The surface this binder covers is mostly helical: a stretch of leucine, threonine, glycine and aromatic residues, bordered by polar and charged side chains and a short loop. It belongs to a nucleotide modification associated domain-containing protein, and the sequence used here may be a single domain of it.

Target sequence: MKVIKESSGSTHKLNLNKHPVDILESEYPHMTEEFKRLQRIQYETFCRKQLDYGPGNISVGTDLKTKADVKLSLTGLWFRMNDKIQRLKTLLMSERPAFVKDEPIEDAYMDVSNYGIMATIVKNGKWGK

The binder is a 92-residue helical minibinder that faces the target mainly with its second and third helices.

Starting sequence: MKKKILYFTKEQAKKIIKELKEFVEKNKLDDKYLKPLAELLEVLAKEKYTLDQVISFFYIMFNVFEKSGSDDLSAQFDFIYQEVKRIKKELE

Co-folded model of the target and the binder:
Amino acid sequence: MKVIKESSGSTHKLNLNKHPVDILESEYPHMTEEFKRLQRIQYETFCRKQLDYGPGNISVGTDLKTKADVKLSLTGLWFRMNDKIQRLKTLLMSERPAFVKDEPIEDAYMDVSNYGIMATIVKNGKWGK
Amino acid sequence: MKKKILYFTKEQAKKIIKELKEFVEKNKLDDKYLKPLAELLEVLAKEKYTLDQVISFFYIMFNVFEKSGSDDLSAQFDFIYQEVKRIKKELE
């Protein structure tokens, strides 16, 4: 537990009885609520898209039984994430305008985050199970 | 039905890498992915992925990038998909 410092010059107080989650939610209620709200939206989007596509899209036509299959699936996720990162580079640091589809910049950040979780599910052997 | 398993070879990978570079240059496509695609093709051959695995991967990823509007990347995945599909048909 960390001692909490206040802007009025208050001394940080160590609170060994509080879980770090409780401390952070108390100190940054809007930030932590927004994080949880976005996680809920990501999960619902993930579920909807997986119902639409099925697990075969991420497994790239493999059954994920071997290390080679997992590597291929993770490589596909790498290309998907990299494409989103290149889109962000264009939108944020553009040397020249790219042809832009109707996709907000926020969606690219959330997609990369979601792909990261999905890659972890693949690596942990839980994809499509 | 009895299917012969066809594997992606180093010679096939070398040919497709050369053709991909020419395709990207001729059509003035974004070339940021040439190196990672070439490296992937070499790995797929070295680790002896089947032609069906390679076809499925590039087909699925082609469609992913087409739907997202990543046209230059989509075109490169489609090019590889079509080349490996053609090779499989020739060997059948």

All structures and binding changes here are computed, and none has been checked by measurement. Each step makes substitutions in the baseline, meaning the best binder so far.

Q: Compared with the baseline, does P36F improve predicted binding?

A: No, predicted binding declines sharply. The binder's Pro36, in helix 2, rests against the target's Trp78 and Phe79. With phenylalanine there, the binder can no longer be placed reliably on the target. The large ring probably does not fit where compact proline does. The starting design remains the baseline.

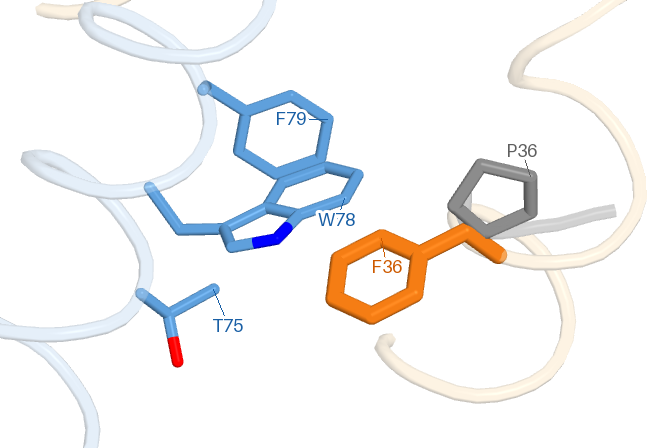
P36F beside the target's Thr75, Trp78 and Phe79, with the old side chain gray, the new one orange and target residues blue. The close-ups each come from a single predicted structure, whose polar contacts are dashed; a bond that most other predictions lack is treated as absent in the text.

Q: Is binding expected to be worse or better with L73K?

A: Far worse, so Leu73 stays. This helix 4 leucine lies against the target's Asp83. Lysine might seem a natural partner for aspartate, but no dependable complex emerges. One possible reason is that a charge is costly in a position suited to nonpolar packing.

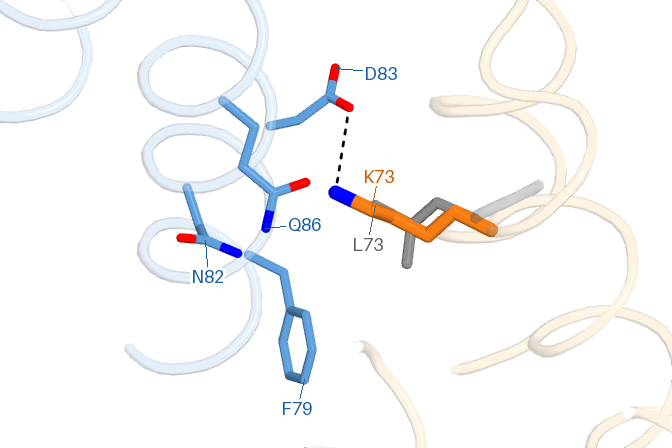
L73K with the target's Phe79, Asn82, Asp83 and Gln86.

Q: Does L37Y+F57V+I60E hurt the binder's modelled binding?

A: Yes, severely, and none of it is kept. In the baseline, Leu37 of helix 2 meets the target's Phe79. On helix 3, Phe57 covers the target's Val60, Leu72 and Gly76, while Ile60 touches its Asn57 and Val60. The variant has no trustworthy bound structure. With these nonpolar contacts altered together, no single substitution can take the blame.

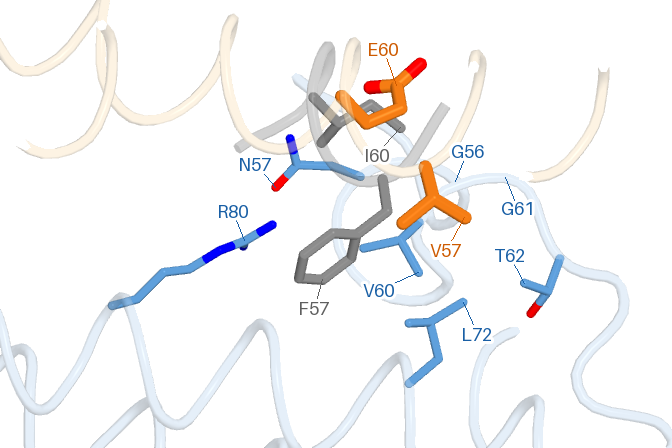
F57V+I60E near the target's Asn57, Val60, Leu72 and Arg80.

Q: Does the Y49I+F77L version improve on the baseline's predicted binding?

A: No, it falls far below, and the baseline stands. The binder's loop residue Tyr49 lies on the target's Ala68 and Leu72 and hydrogen-bonds to the Ala68 backbone. Phe77, in binder helix 4, touches the target's Phe79. Both rings and the hydroxyl are now gone, and the binder's placement becomes uncertain. Either substitution could be responsible.

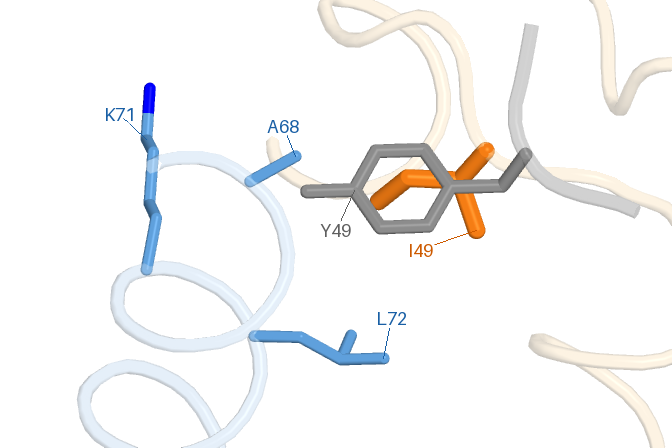
Y49I with the target's Ala68, Lys71 and Leu72.

Q: Is computed binding worse or better with M61N?

A: Better, and this becomes the baseline. Met61 in binder helix 3 presses against the target's Gly76 and Arg80, whereas Asn61 hydrogen-bonds to Arg80. An amide oxygen is a good acceptor for arginine, which may explain the gain. Elsewhere, the binder's Leu44 reaches the target's Leu72, and its Glu47 loses a salt bridge to the target's Lys71.

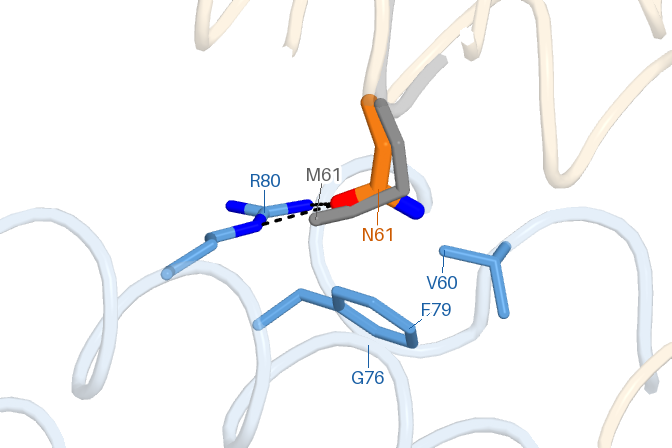
M61N among the target's Val60, Gly76, Phe79 and Arg80.

Q: Is K32I+Y33M predicted to hurt binding?

A: No, it helps, and both substitutions are carried forward. In a binder loop, Ile32 touches the target's Gln86 as lysine did. At the start of helix 2, Met33 keeps tyrosine's contacts with the target's Phe79 and Asn82 and adds Trp78, while the binder's Leu44 lets go of the target's Leu72. Flexible methionine may settle better beside the aromatic rings, but its effect cannot be separated from that of Ile32.

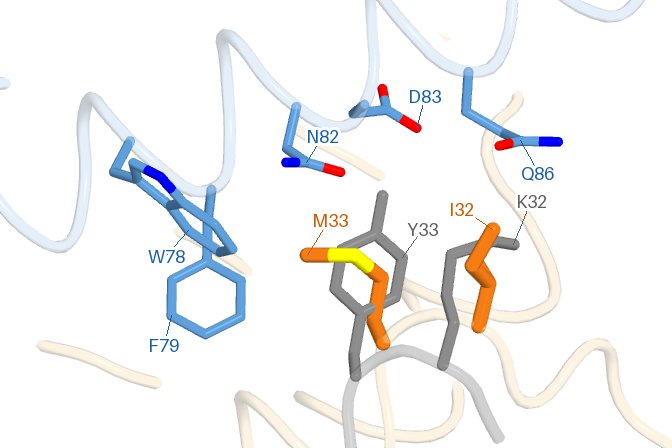
K32I+Y33M with the target's Trp78, Phe79, Asn82 and Gln86.

Q: Against the baseline, is M1G+V64A expected to improve binding?

A: No, it is on a par, so the baseline is retained. Neither methionine nor glycine at the binder's first position holds a lasting contact with the target. Val64 in helix 3 leans on the target's Arg80, while the shorter Ala64 only grazes Arg80 and Asn57. The valine contact seems to contribute little.

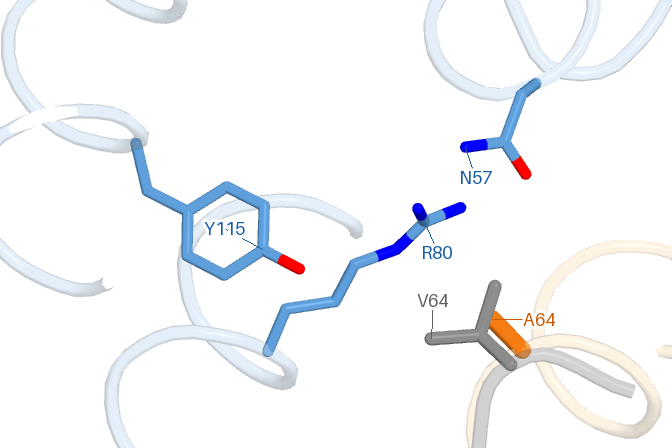
V64A near the target's Asn57, Arg80 and Tyr115.

Q: Does F57M make predicted binding worse or better?

A: Much worse, and Phe57 stays. Its ring spans the target's Val60, Leu72, Thr75 and Gly76, and with methionine no convincing bound arrangement is found. Nonpolar character alone appears insufficient here. A flat, rigid ring may suit the surface that glycine leaves open.

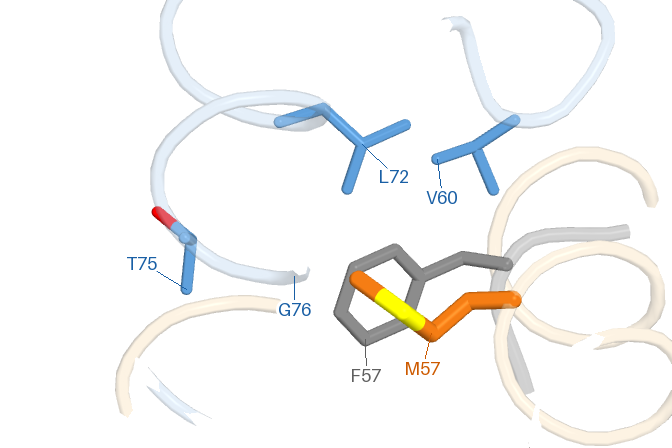
F57M with the target's Val60, Leu72, Thr75 and Gly76.

Q: Does I32S+S70R hurt computed binding?

A: Yes, greatly, and the pair is dropped. Both positions lie in binder loops. Ser32 hardly reaches the target's Gln86, which isoleucine rested on. Ser70 hydrogen-bonds to the target's Asp83, and Arg70 instead lies against it and forms a salt bridge. Lost packing or arginine's bulk could be the cause; either way, a new salt bridge does not guarantee a gain.

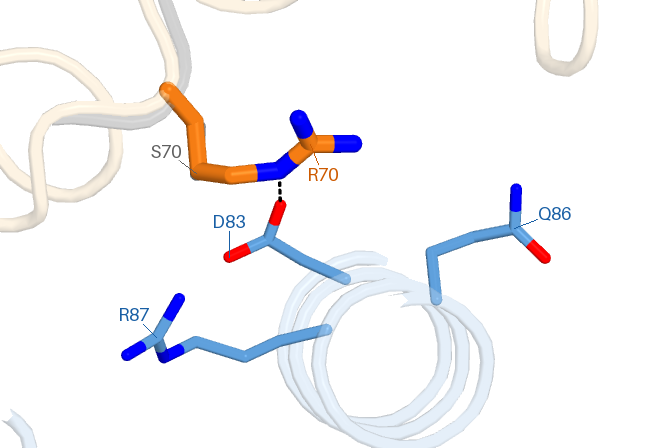
S70R beside the target's Asp83, Gln86 and Arg87.

Q: Relative to the baseline, does E11K+L40F+V64A improve modelled binding?

A: Yes, it improves, and all three enter the baseline. In binder helix 2, Leu40 touches the target's Thr75 and Phe79, and Phe40 extends that coverage to Leu72. Position 11 in helix 1 has no stable target contact before or after, and Ala64 again loosens the contact with the target's Arg80.

Helix 3 also gains contacts: Gln53 with the target's Leu72, Phe57 with its Phe79, and a hydrogen bond from Ser56 to the backbone of its Val60. Fuller packing by Phe40 is a plausible explanation, though that substitution is not tested alone.

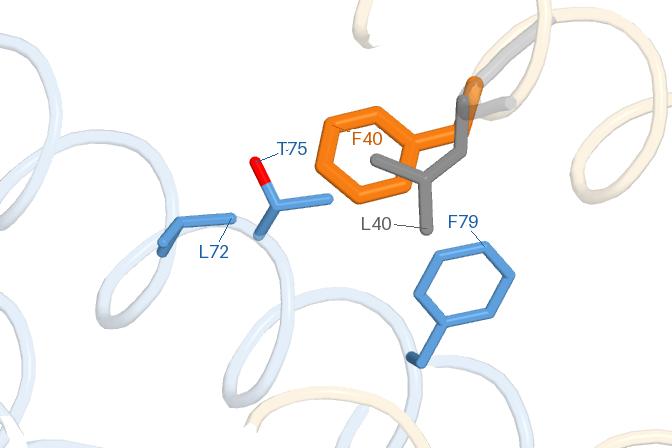
L40F with the target's Leu72, Thr75 and Phe79.

Q: Is binding predicted to be worse or better with S68D?

A: Neither; it is about unchanged, and Ser68 stays. At the end of binder helix 3, serine only brushes the target's Asp83 and Lys84. Aspartate forms salt bridges with the target's Lys84 and Arg87, plus a backbone hydrogen bond to Arg87, but also sits near its Asp83 and Asp111. Attraction and repulsion may roughly cancel.

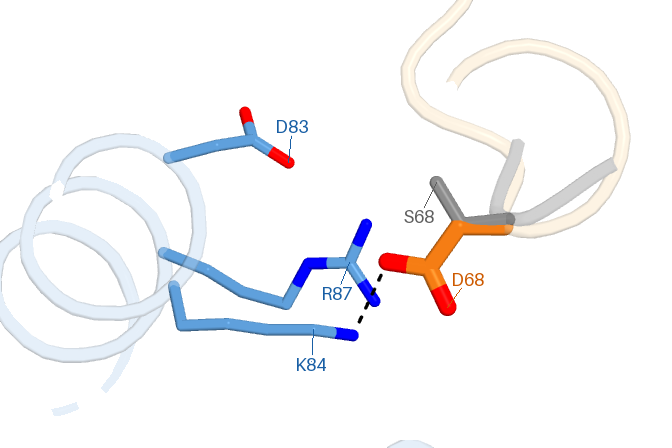
S68D near the target's Asp83, Lys84 and Arg87.

Q: Is F40L+I60R+F65S expected to hurt binding?

A: Yes, by a wide margin, so the baseline holds. Leu40 keeps the target's Phe79 but gives up Leu72 and Thr75. Arg60 retains isoleucine's contacts with the target's Asn57 and Val60 and adds a hydrogen bond to its Gly56 backbone. Also in helix 3, Phe65 covers the target's Phe79, Arg80 and Asp83, whereas Ser65 offers just a hydrogen bond to Asp83.

Among other shifts, the binder's Ser68 gains hydrogen bonds to the target's Lys84, and its Glu47 loses the salt bridge to the target's Lys71, which the baseline had regained. The new polar contacts apparently cannot make up for the lost packing.

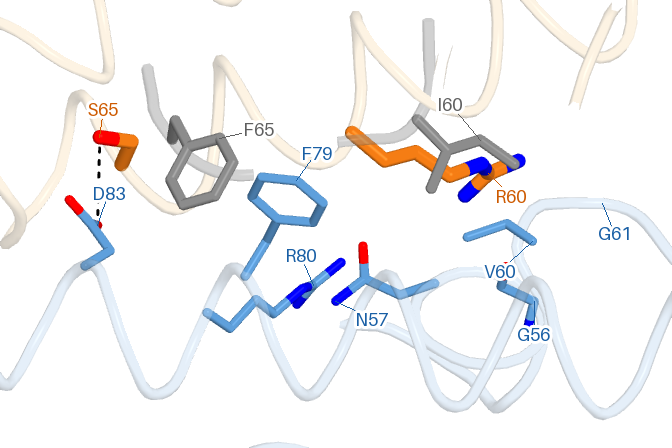
I60R+F65S with the target's Gly56, Asn57, Val60, Phe79, Arg80 and Asp83.

Q: Does the L37F+Y49I version have better predicted binding than the baseline?

A: No, it declines, and neither substitution is kept. Phe37 meets the target's Phe79 just as leucine does. Ile49 lacks tyrosine's hydrogen bond to the target's Ala68 backbone and scarcely reaches Ala68 or Leu72. The binder's Pro36, Gln53 and Ser56 also lose contacts, though Met33 picks up the target's Trp78. Both steps containing Y49I fare poorly, which suggests that tyrosine matters without proving it.

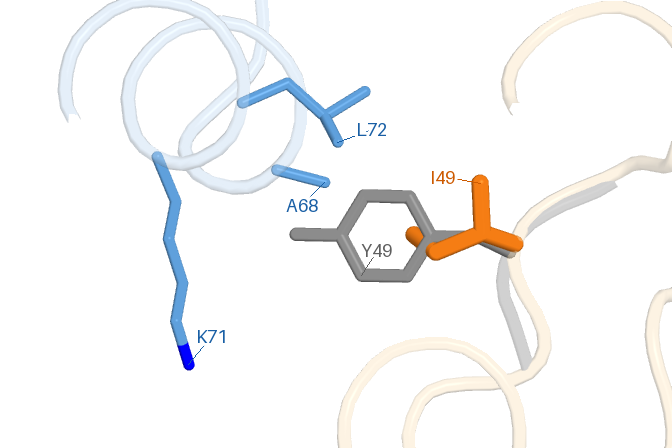
Y49I beside the target's Ala68, Lys71 and Leu72.

Q: With Q53Y+F65R, is modelled binding worse or better?

A: Far worse, and the baseline stays. Gln53 in binder helix 3 hydrogen-bonds to the target's Asp69 and touches Leu72, while tyrosine merely skims its Val60 and Thr62. Arg65 abandons the target's Phe79, Arg80 and Asp83 for a faint contact with the target's Tyr53. The binder's Pro36, Glu47 and Tyr49 lose contacts too, although its Asp30 gains a salt bridge to the target's Lys89. Arginine may be unwelcome beside Arg80, but either substitution could drive the decline.

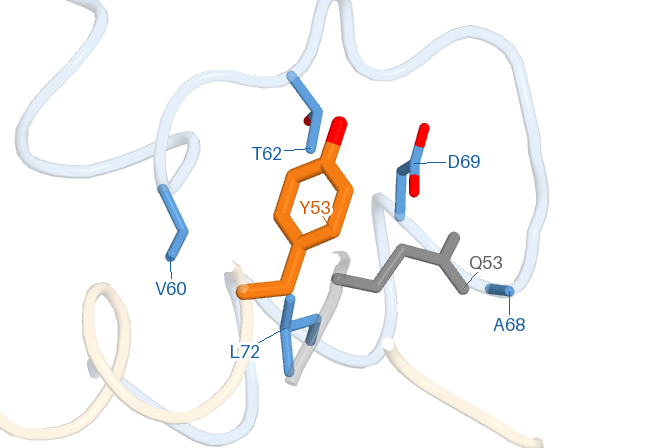
Q53Y with the target's Val60, Thr62, Asp69 and Leu72.

Q: Does K67W hurt predicted binding?

A: Yes, it does, so Lys67 stays. At this helix 3 position, lysine and tryptophan alike make only glancing contact with the target's Tyr53. The binder's Ser56 loses its hydrogen bond to the target's Val60 backbone, but the local contacts do not explain the result.

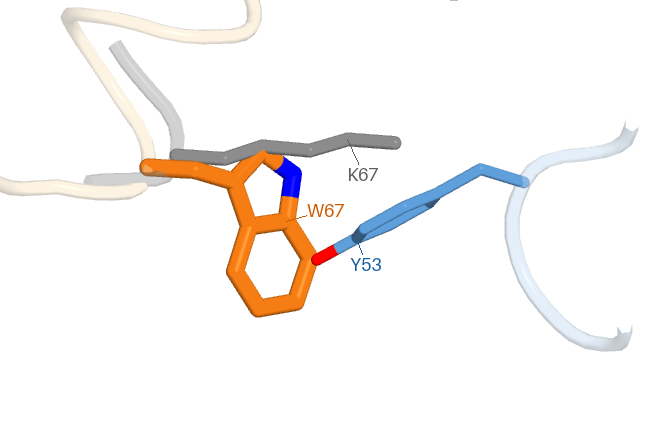
K67W near the target's Tyr53.

Q: Compared with the baseline, does M33Q+A64V+K67N improve computed binding?

A: No, it comes out about level and is not adopted. In this baseline, Met33 lies against the target's Asn82 and Asp83; Gln33 touches Asn82 and hydrogen-bonds to it. Val64 restores packing against the target's Arg80, and Asn67 has no persistent target contact. These exchanges may each be minor, or may offset one another.

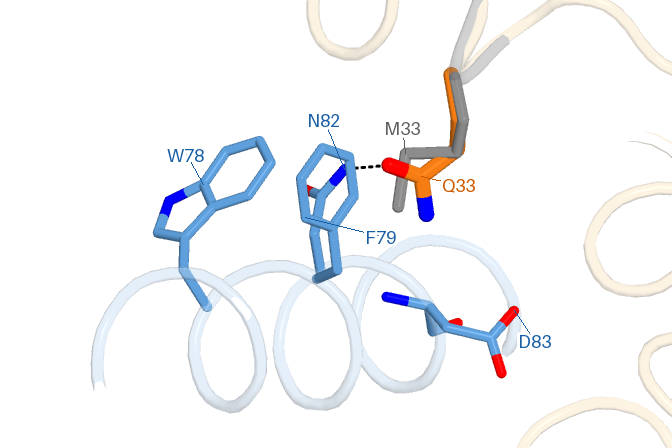
M33Q with the target's Trp78, Phe79, Asn82 and Asp83.

Q: Is expected binding worse or better with F65D?

A: Much worse, and Phe65 stays. Its contacts with the target's Phe79, Arg80 and Asp83 disappear, the binder shifts position, and Asp65 only grazes the target's Tyr115. The binder's Pro36, Glu47 and Tyr49 again lose contacts, while Asp30 and Met33 gain them. Repulsion from Asp83 may contribute, but the serine and arginine variants also fall far behind, so loss of the ring is the likelier common cause.

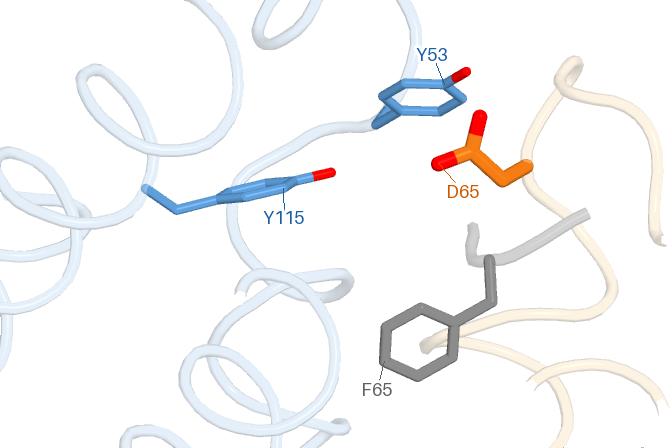
F65D with the target's Tyr53 and Tyr115, the old binder overlaid on the new pose.

Q: Is F57S predicted to hurt the binder's binding?

A: Yes, it hurts, and it is not kept. Phe57 now covers the target's Val60, Leu72, Thr75, Gly76 and Phe79, while serine reaches only Val60 and Leu72. The binder's Gln53 also slips off Leu72. Every replacement of this ring loses ground, consistent with a need for its broad face, although the contacts do not explain why methionine cost more in an earlier baseline.

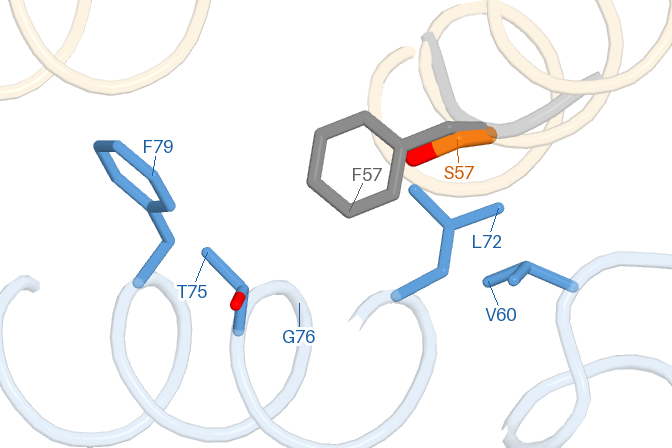
F57S among the target's Val60, Leu72, Thr75, Gly76 and Phe79.

Q: Does the I32V version improve on the baseline's modelled binding?

A: No, the two are on a par, and Ile32 stays. Both branched side chains rest on the target's Gln86, so isoleucine's extra carbon seems to matter little in this loop.

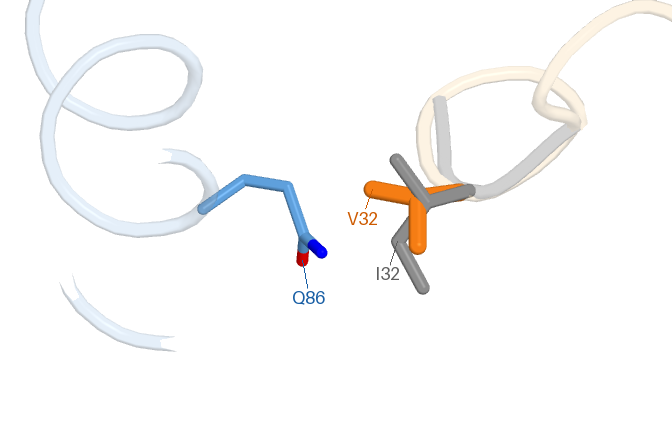
I32V beside the target's Gln86.

The best design overall is the baseline carrying E11K+K32I+Y33M+L40F+M61N+V64A. It is predicted to bind far better than the starting design, and its interface is modelled with confidence.

Final sequence: MKKKILYFTKKQAKKIIKELKEFVEKNKLDDIMLKPLAEFLEVLAKEKYTLDQVISFFYINFNAFEKSGSDDLSAQFDFIYQEVKRIKKELE

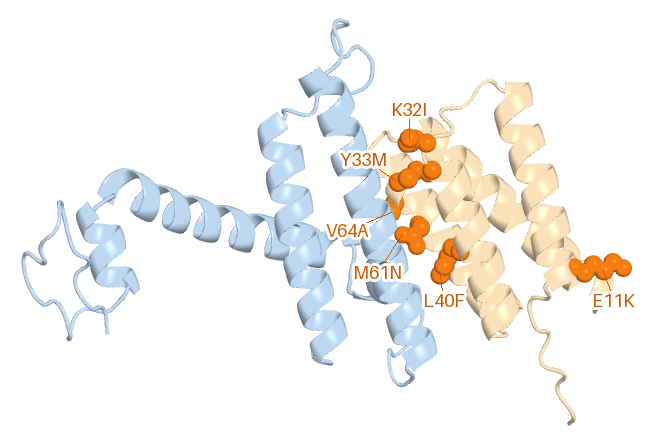
The whole final complex, with the target pale blue, the binder pale orange and side chains that differ from the start as orange spheres.

For this target, the predictions favor aromatic coverage of the helix running from Leu72 to Asp83. The clearest cases are the binder's Phe57 and Phe65, each supported by single substitutions. Phe40 and Tyr49, with its hydrogen bond to the target's backbone, also appear useful, though that evidence comes from combined substitutions. Nearby, the predictions prefer compact proline to phenylalanine at binder position 36, and leucine to lysine at 73.

Around this nonpolar center they favor selected polar partners, most clearly the binder's Asn61 for the target's Arg80. The best design also pairs its Gln53, Ser56 and Ser70 with the target's Asp69, Val60 backbone and Asp83, respectively. There appears to be room for isoleucine or valine at binder position 32, methionine or glutamine at 33, and alanine or valine at 64.

The predictions argue against small or charged residues in place of the central rings, and against tryptophan at binder position 67. They also give little reason to add charges near the target's Asp83, where no variant that does so improves predicted binding, even when salt bridges form.